# Changes to a minibinder against a Ferrimonas Hpt domain-containing protein

Target, an Hpt domain-containing protein from Ferrimonas: MAVILNETCIDNLAADAGEDLLGELITVFIDEMEHRQEQVREANVMGQYQELAHSIKGSALTFGADALAEIAKEIEHRSKDQDQEVTAKLPELELCLKQTREQYQNYLNKLP

Starting minibinder: QKKKKERKYLLMEHFLEVFEKIHERRIRRILEEAEEEEDEEDPEEEIEDALDSFLDLYESLERYLARQ

In silico complex, binder last:
């Protein structure tokens, strides 16, 4: 079962960004995921699902949101294949987006 | 107002440097894995995915900074 927040990945980001920038990077990610949540709620065709899932997967992998990346990968794949059952997965994506934003906000709140 | 613009440019510069490091590592890993598998399959799709990810993060950065 993939984790919502991969601390090893975050540690690598901290090493790259330094203390001063890490909080801003996490804020950018949270803001992006909020924007993607809005787009997912408005989407209603396979091409939109595929494009959104592709973007969410990329950002999630960069920031260590492994659980989000895993479900985004599945939705991207099913959308590319025109699998209509992908719409049953969208509530799971939205829940994972919410959980991910909450976990990253909690992490951000604990930073010095 | 001038200090806000200077801070925004500093943040943009630092974000781009970090994103470039992340992107470079991802590309390097993809190429190293393709080399080790001793197959003729081109890793082009994985490289394109990594580039798309960088562009998406850049757009997200621009949107974030526009809100500052």
């Amino acid at each position: 079962m993939a984790v919502i927040l991969n601390e090893t990945c975050i540690d690598n980001l901290a090493a790259d960004a330094g203390e001063d920038l890490l909080g801003e990077l996490i804020t950018v990610f949270i803001d992006e995921m909020e924007h993607r949540q809005e787009q997912v709620r408005e989407a209603n065709v396979m091409g939109q699902y595929q494009e959104l899932a592709h973007s969410i997967k990329g950002s999630a992998l960069t920031f260590g949101a492994d659980a989000l990346a895993e479900i985004a990968k599945e939705i991207e794949h099913r959308s590319k294949d025109q699998d209509q059952e992908v719409t049953a997965k969208l509530p799971e994506l939205e829940l994972c987006l919410k959980q991910t934003r909450e976990q990253y906000q909690n992490y951000l709140n604990k930073l010095p | 107002q001038k200090k806000k613009k200077e801070r925004k440019y500093l943040l943009m510069e630092h974000f781009l440097e970090v994103f470039e490091k992340i992107h470079e590592r991802r590309i390097r890993r993809i190429l190293e894995e393709a080399e080790e598998e001793e197959d003729e399959e081109d890793p082009e799709e994985e490289i394109e995915d990594a580039l798309d990810s960088f562009l998406d993060l850049y757009e997200s950065l621009e949107r974030y900074l526009a809100r500052q």

All structures and binding outcomes described here come from computational prediction, not measurement.

## 1. R25->Y and Y64->P

Binder R25, in helix 1, forms a salt bridge with target D16, while Y64, in helix 2, rests against target T27 and V28. Swapping in R25->Y and Y64->P is predicted to leave a much weaker binder than the starting design. The variant cannot be placed reliably. Tyrosine lacks the charge for the bridge, and proline probably distorts helix 2.

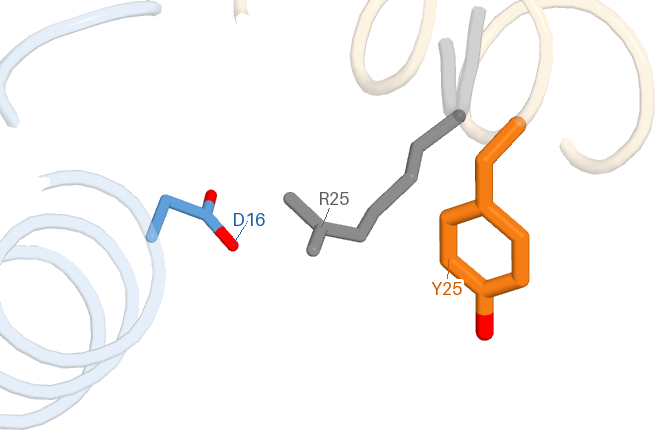
R25->Y near target D16, overlaid on the earlier pose, with the old side chain gray, the new one orange and target residues blue. Only one of the repeated predictions is pictured each time, with dashes for its possible hydrogen bonds; some don't hold up in repeat predictions, and the text doesn't count them.

## 2. K21->N and S60->K

Binder K21 grazes target D16, and S60 hydrogen-bonds to target E32. According to the model, K21->N with S60->K greatly decreases binding. No dependable pose emerges. Although lysine complements E32 in charge, it may be too long for this site.

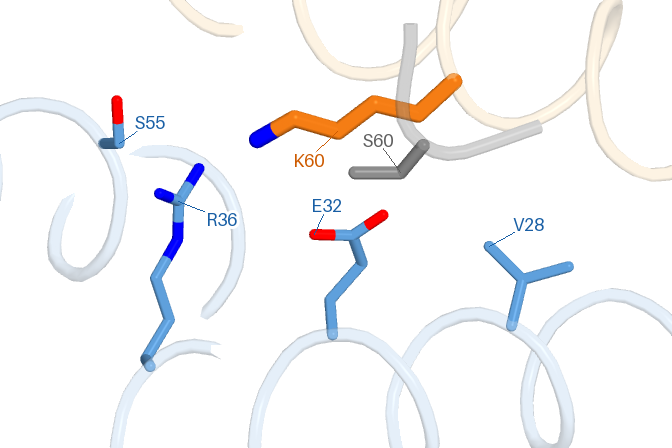
S60->K with target V28, E32, R36 and S55.

## 3. F19->W and L57->I

Binder F19 touches target L25, and L57 lies against target T62 and F63. F19->W with L57->I renders the binder less potent in the prediction, so the starting design stays. The pose is uncertain. Both changes preserve hydrophobicity, which suggests that shape matters too: tryptophan is bulkier, and isoleucine branches closer to the backbone.

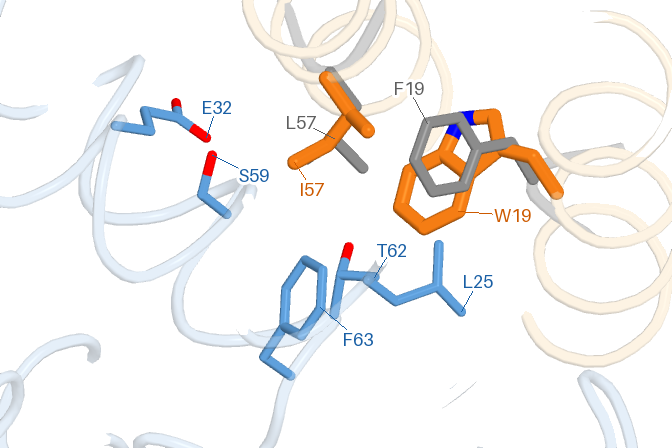
L57->I and F19->W with target L25, E32, S59, T62 and F63.

## 4. R26->I and I27->V

In binder helix 1, R26 brushes target G58, L61 and T62, while I27 has no lasting target contact. With R26->I and I27->V, the modelled interaction gains strength, and this variant becomes the best design so far.

I26 settles against target T62, and V27 stays off the interface. The pose shifts, adding a salt bridge from binder R7 to target E24 but separating binder F19 from target L25, among other exchanges. Isoleucine may suit this uncharged patch better than arginine, though neither change is tested alone.

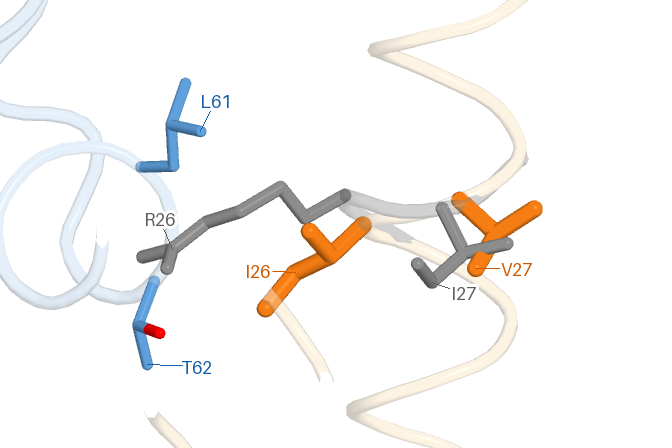
R26->I and I27->V near target L61 and T62, with the old binder overlaid on the new pose.

## 5. R7->I and R29->E

Binder R7 pairs with target E24. Binder R29 touches target C9, hydrogen-bonds to the backbone of target L61 and bridges to target D66. The predicted effect of R7->I with R29->E is strongly detrimental. Neither new residue keeps hold of the target, and the pose shifts. Removing positive charges that face acidic residues is the likely cost.

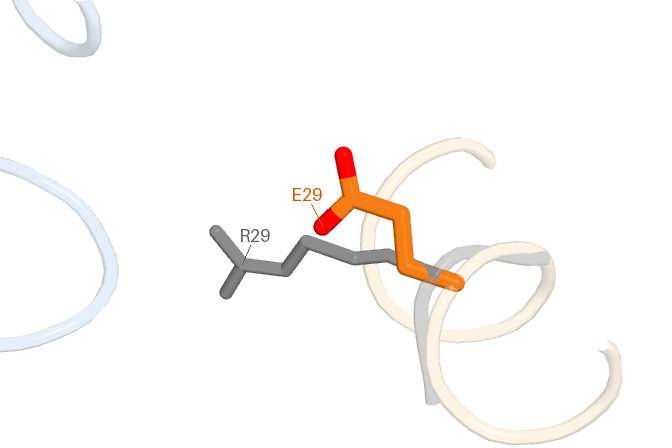
R29->E, with the old binder overlaid on the new pose and no target residue close enough to draw.

## 6. L61->H and L65->F

In binder helix 2, L61 contacts target E24 and L25, and L65 contacts target E24. With L61->H and L65->F, affinity is estimated to be far lower than that of the best design so far. The binding geometry is unresolved. The rigid rings may crowd the target helix.

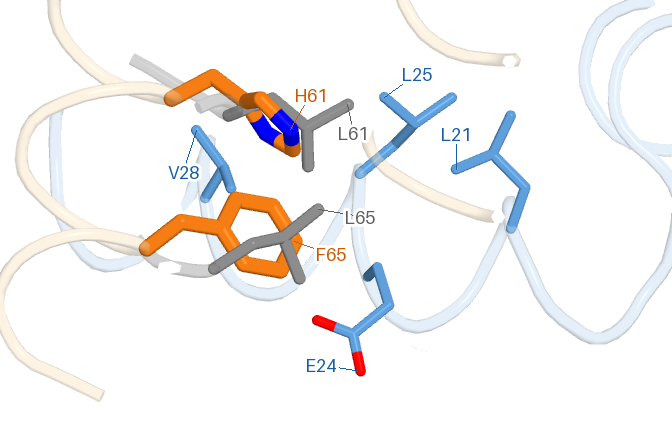
L61->H and L65->F with target L21, E24, L25 and V28.

## 7. F54->K and L65->V

Binder F54 leans on target T62, and L65 on target E24. Swapping in F54->K and L65->V is expected to give a much weaker binder. Both positions lose their target contact, and binder R29 loses its bridge to target D66. Lysine is probably a poor substitute for the nonpolar ring, and valine may be too short to reach.

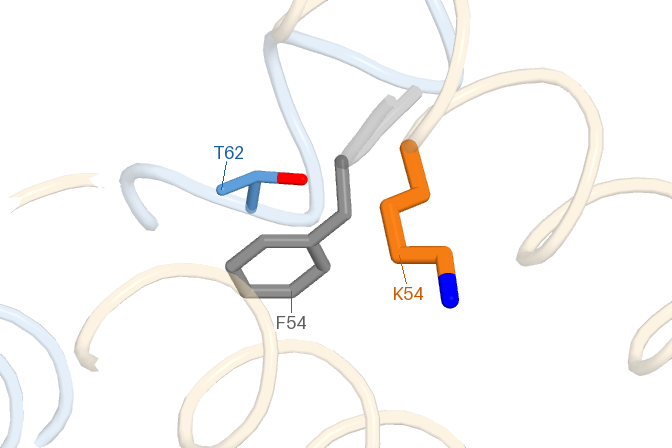
F54->K with target T62.

## 8. S60->A and L61->A

Binder S60 hydrogen-bonds to target E32, and L61 lies against target E24 and L25. According to the model, S60->A with L61->A increases binding, making this the best design so far.

A60 touches target E32 without the hydrogen bond, and A61 just reaches target V28. The pose shifts, bringing binder F15 against target E24 and V28. Small, helix-favoring residues may let helix 2 seat better, consistent with the losses when lysine or histidine occupies these positions.

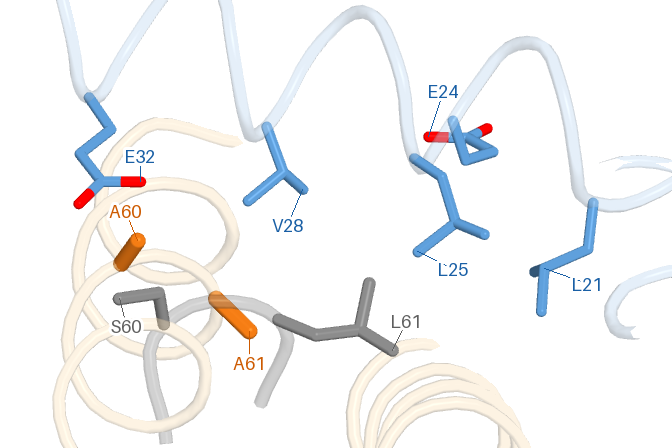
L61->A and S60->A with target L21, E24, L25, V28 and E32.

## 9. L11->H and D49->E

Binder L11, in helix 1, contacts target E24, and D49, in helix 2, contacts target H54. L11->H with D49->E is predicted to render the binder far less potent. H11 hydrogen-bonds to E24. E49 keeps the H54 contact and bridges to target K57, but also approaches target E76. Repulsion there, along with lost contacts from binder D52 and R63 to target H54 and H35, may outweigh the new bonds.

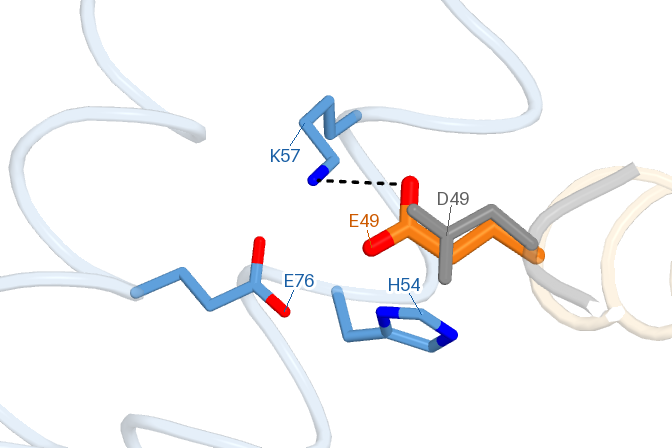
D49->E with target H54, K57 and E76.

## 10. F15->N and R67->D

Binder F15 covers target L21, E24, L25 and V28, while R67, near the end of helix 2, bridges to target D31. With F15->N and R67->D, the computed interaction loses much of its strength against the best design so far. No reliable pose is found. Asparagine likely suits the largely hydrophobic patch poorly, and aspartate would repel D31.

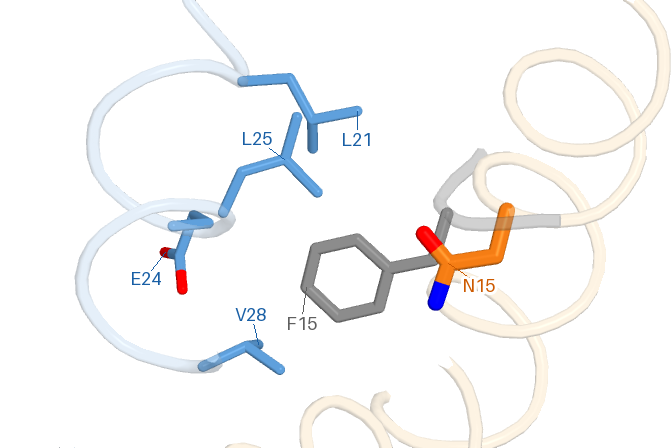
F15->N overlaid on the earlier pose, with target L21, E24, L25 and V28.

## 11. F15->K and R25->K

Binder F15 sits on the patch around target L21 and L25, and R25 pairs with target D16. The modelled effect of F15->K with R25->K is highly detrimental. The variant's placement is uncertain. K15 would bring a charge to the leucines, while K25 keeps its charge but lacks arginine's reach and forked hydrogen-bonding group.

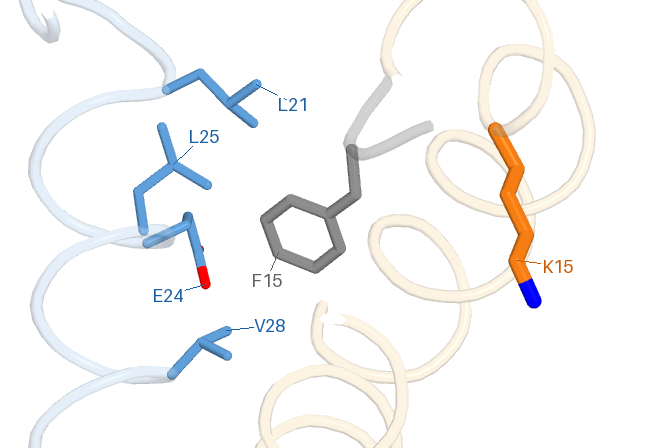
F15->K overlaid on the earlier pose, with target L21, E24, L25 and V28.

## 12. R25->Q and Y64->Q

Binder R25 bridges to target D16. Binder Y64 now hydrogen-bonds to target E24 as well as resting on target T27 and V28. With R25->Q and Y64->Q, estimated affinity falls far below that of the best design so far. The model cannot settle on a pose. Glutamine offers neither the charge nor the aromatic face, and either loss could be responsible.

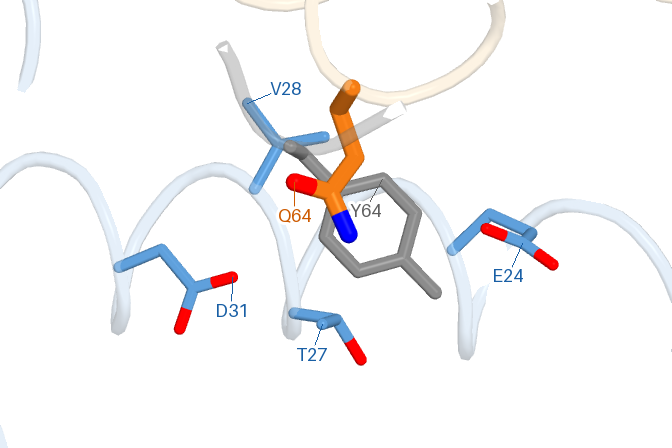
Y64->Q with target E24, T27, V28 and D31.

## 13. I22->M and E45->Y

Binder I22, in helix 1, contacts target L13 and T62, while E45, in helix 2, skims target K80. Swapping in I22->M and E45->Y is predicted to leave a much weaker binder. M22 keeps the same partners, and Y45 makes no stable contact. Binder K21 loses a hydrogen bond to the backbone of target D16, and binder D56 its bridge to target R36. The contacts at the changed positions do not explain so large a drop.

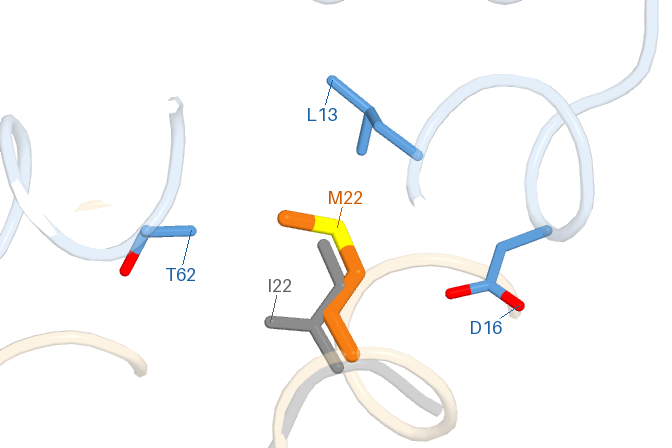
I22->M with target L13, D16 and T62.

## 14. V18->N and D56->R

Binder V18 nestles against target D16, A17 and L21, while D56 bridges to target R36 and hydrogen-bonds to target S55. According to the model, V18->N with D56->R sharply decreases binding. No trustworthy pose results. Arginine would repel R36, and asparagine probably fits the nonpolar contacts poorly.

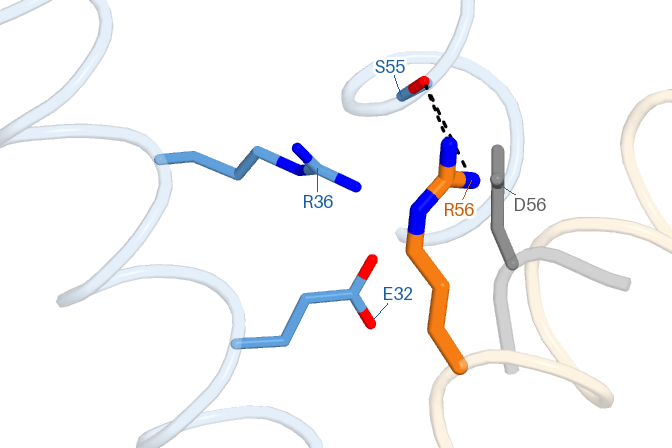
D56->R with target E32, R36 and S55.

## 15. F15->L and S53->A

Binder F15 spans target L21, E24, L25 and V28, and S53 faces target G58. F15->L with S53->A renders the binder more potent in the prediction, and it becomes the best design so far.

L15 only grazes target E24, and A53 keeps the G58 contact. Binder I22 trades target T62 for D16 and L25. Leucine, unlike asparagine or lysine, stays nonpolar and may leave room for this repacking, while alanine may suit the surface exposed by glycine. Their separate contributions are unknown.

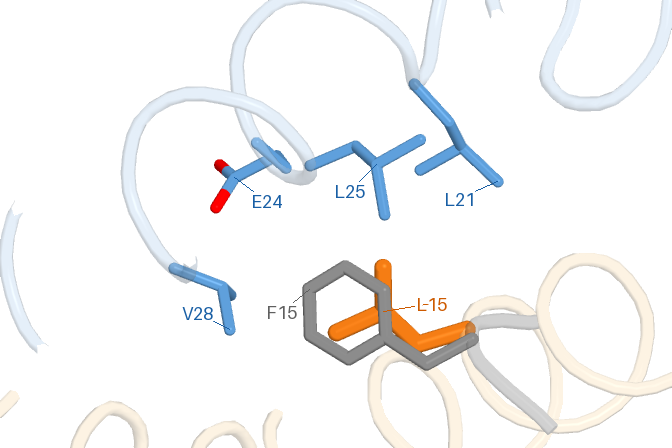
F15->L with target L21, E24, L25 and V28.

## 16. L11->H and R25->M

Binder L11 touches target E24, while R25 lies along target N12 and bridges to target D16. With L11->H and R25->M, the predicted interaction is much weaker than that of the best design so far. H11 again hydrogen-bonds to E24, but M25 scarcely reaches D16, and binder K21 and I22 also lose contact with it. The missing bridge is a plausible cause, although H11 accompanies a large loss in variant 9 too.

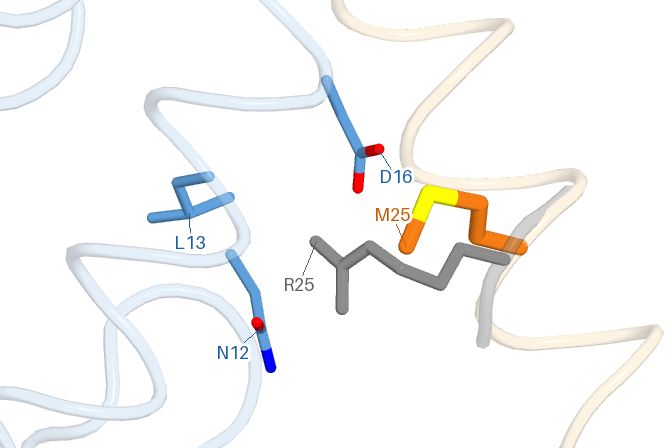
R25->M with target N12, L13 and D16.

## The final design and what the target favors

The best design overall is variant 15, which carries F15->L, R26->I, I27->V, S53->A, S60->A and L61->A. It is predicted to bind far better than the starting design, with a confidently modelled interface.

Final sequence: QKKKKERKYLLMEHLLEVFEKIHERIVRRILEEAEEEEDEEDPEEEIEDALDAFLDLYEAAERYLARQ

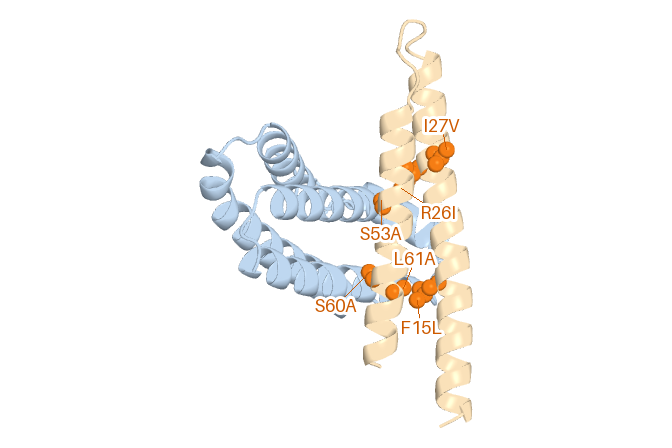
The final complex, with the target pale blue, the binder pale orange and side chains that differ from the start as orange spheres.

The predictions favor a hydrophobic center flanked by complementary charges, although every change is paired and individual preferences remain inferences. Binder V18, F19, I22 and L57 supply nonpolar contacts to target A17, L25, L13 and F63, and binder L11 and Y64 both meet target E24, with the tyrosine ring resting on target T27 and V28. Alanine suits binder positions 53, 60 and 61, opposite target G58, E32 and V28. Around this center, binder R25 and R67 pair with target D16 and D31, and binder D49 and D56 with target K57 and R36. Binder D52 hydrogen-bonds to target H54.

The predictions disfavor replacing R25, reversing the charge at binder positions 29, 56 or 67, and placing polar residues at 11, 15, 18 or 54. They also disfavor lysine at 60, histidine at 61 and loss of the tyrosine at 64. An added hydrogen bond or salt bridge does not by itself ensure better predicted binding, and all the retained changes introduce small or aliphatic side chains.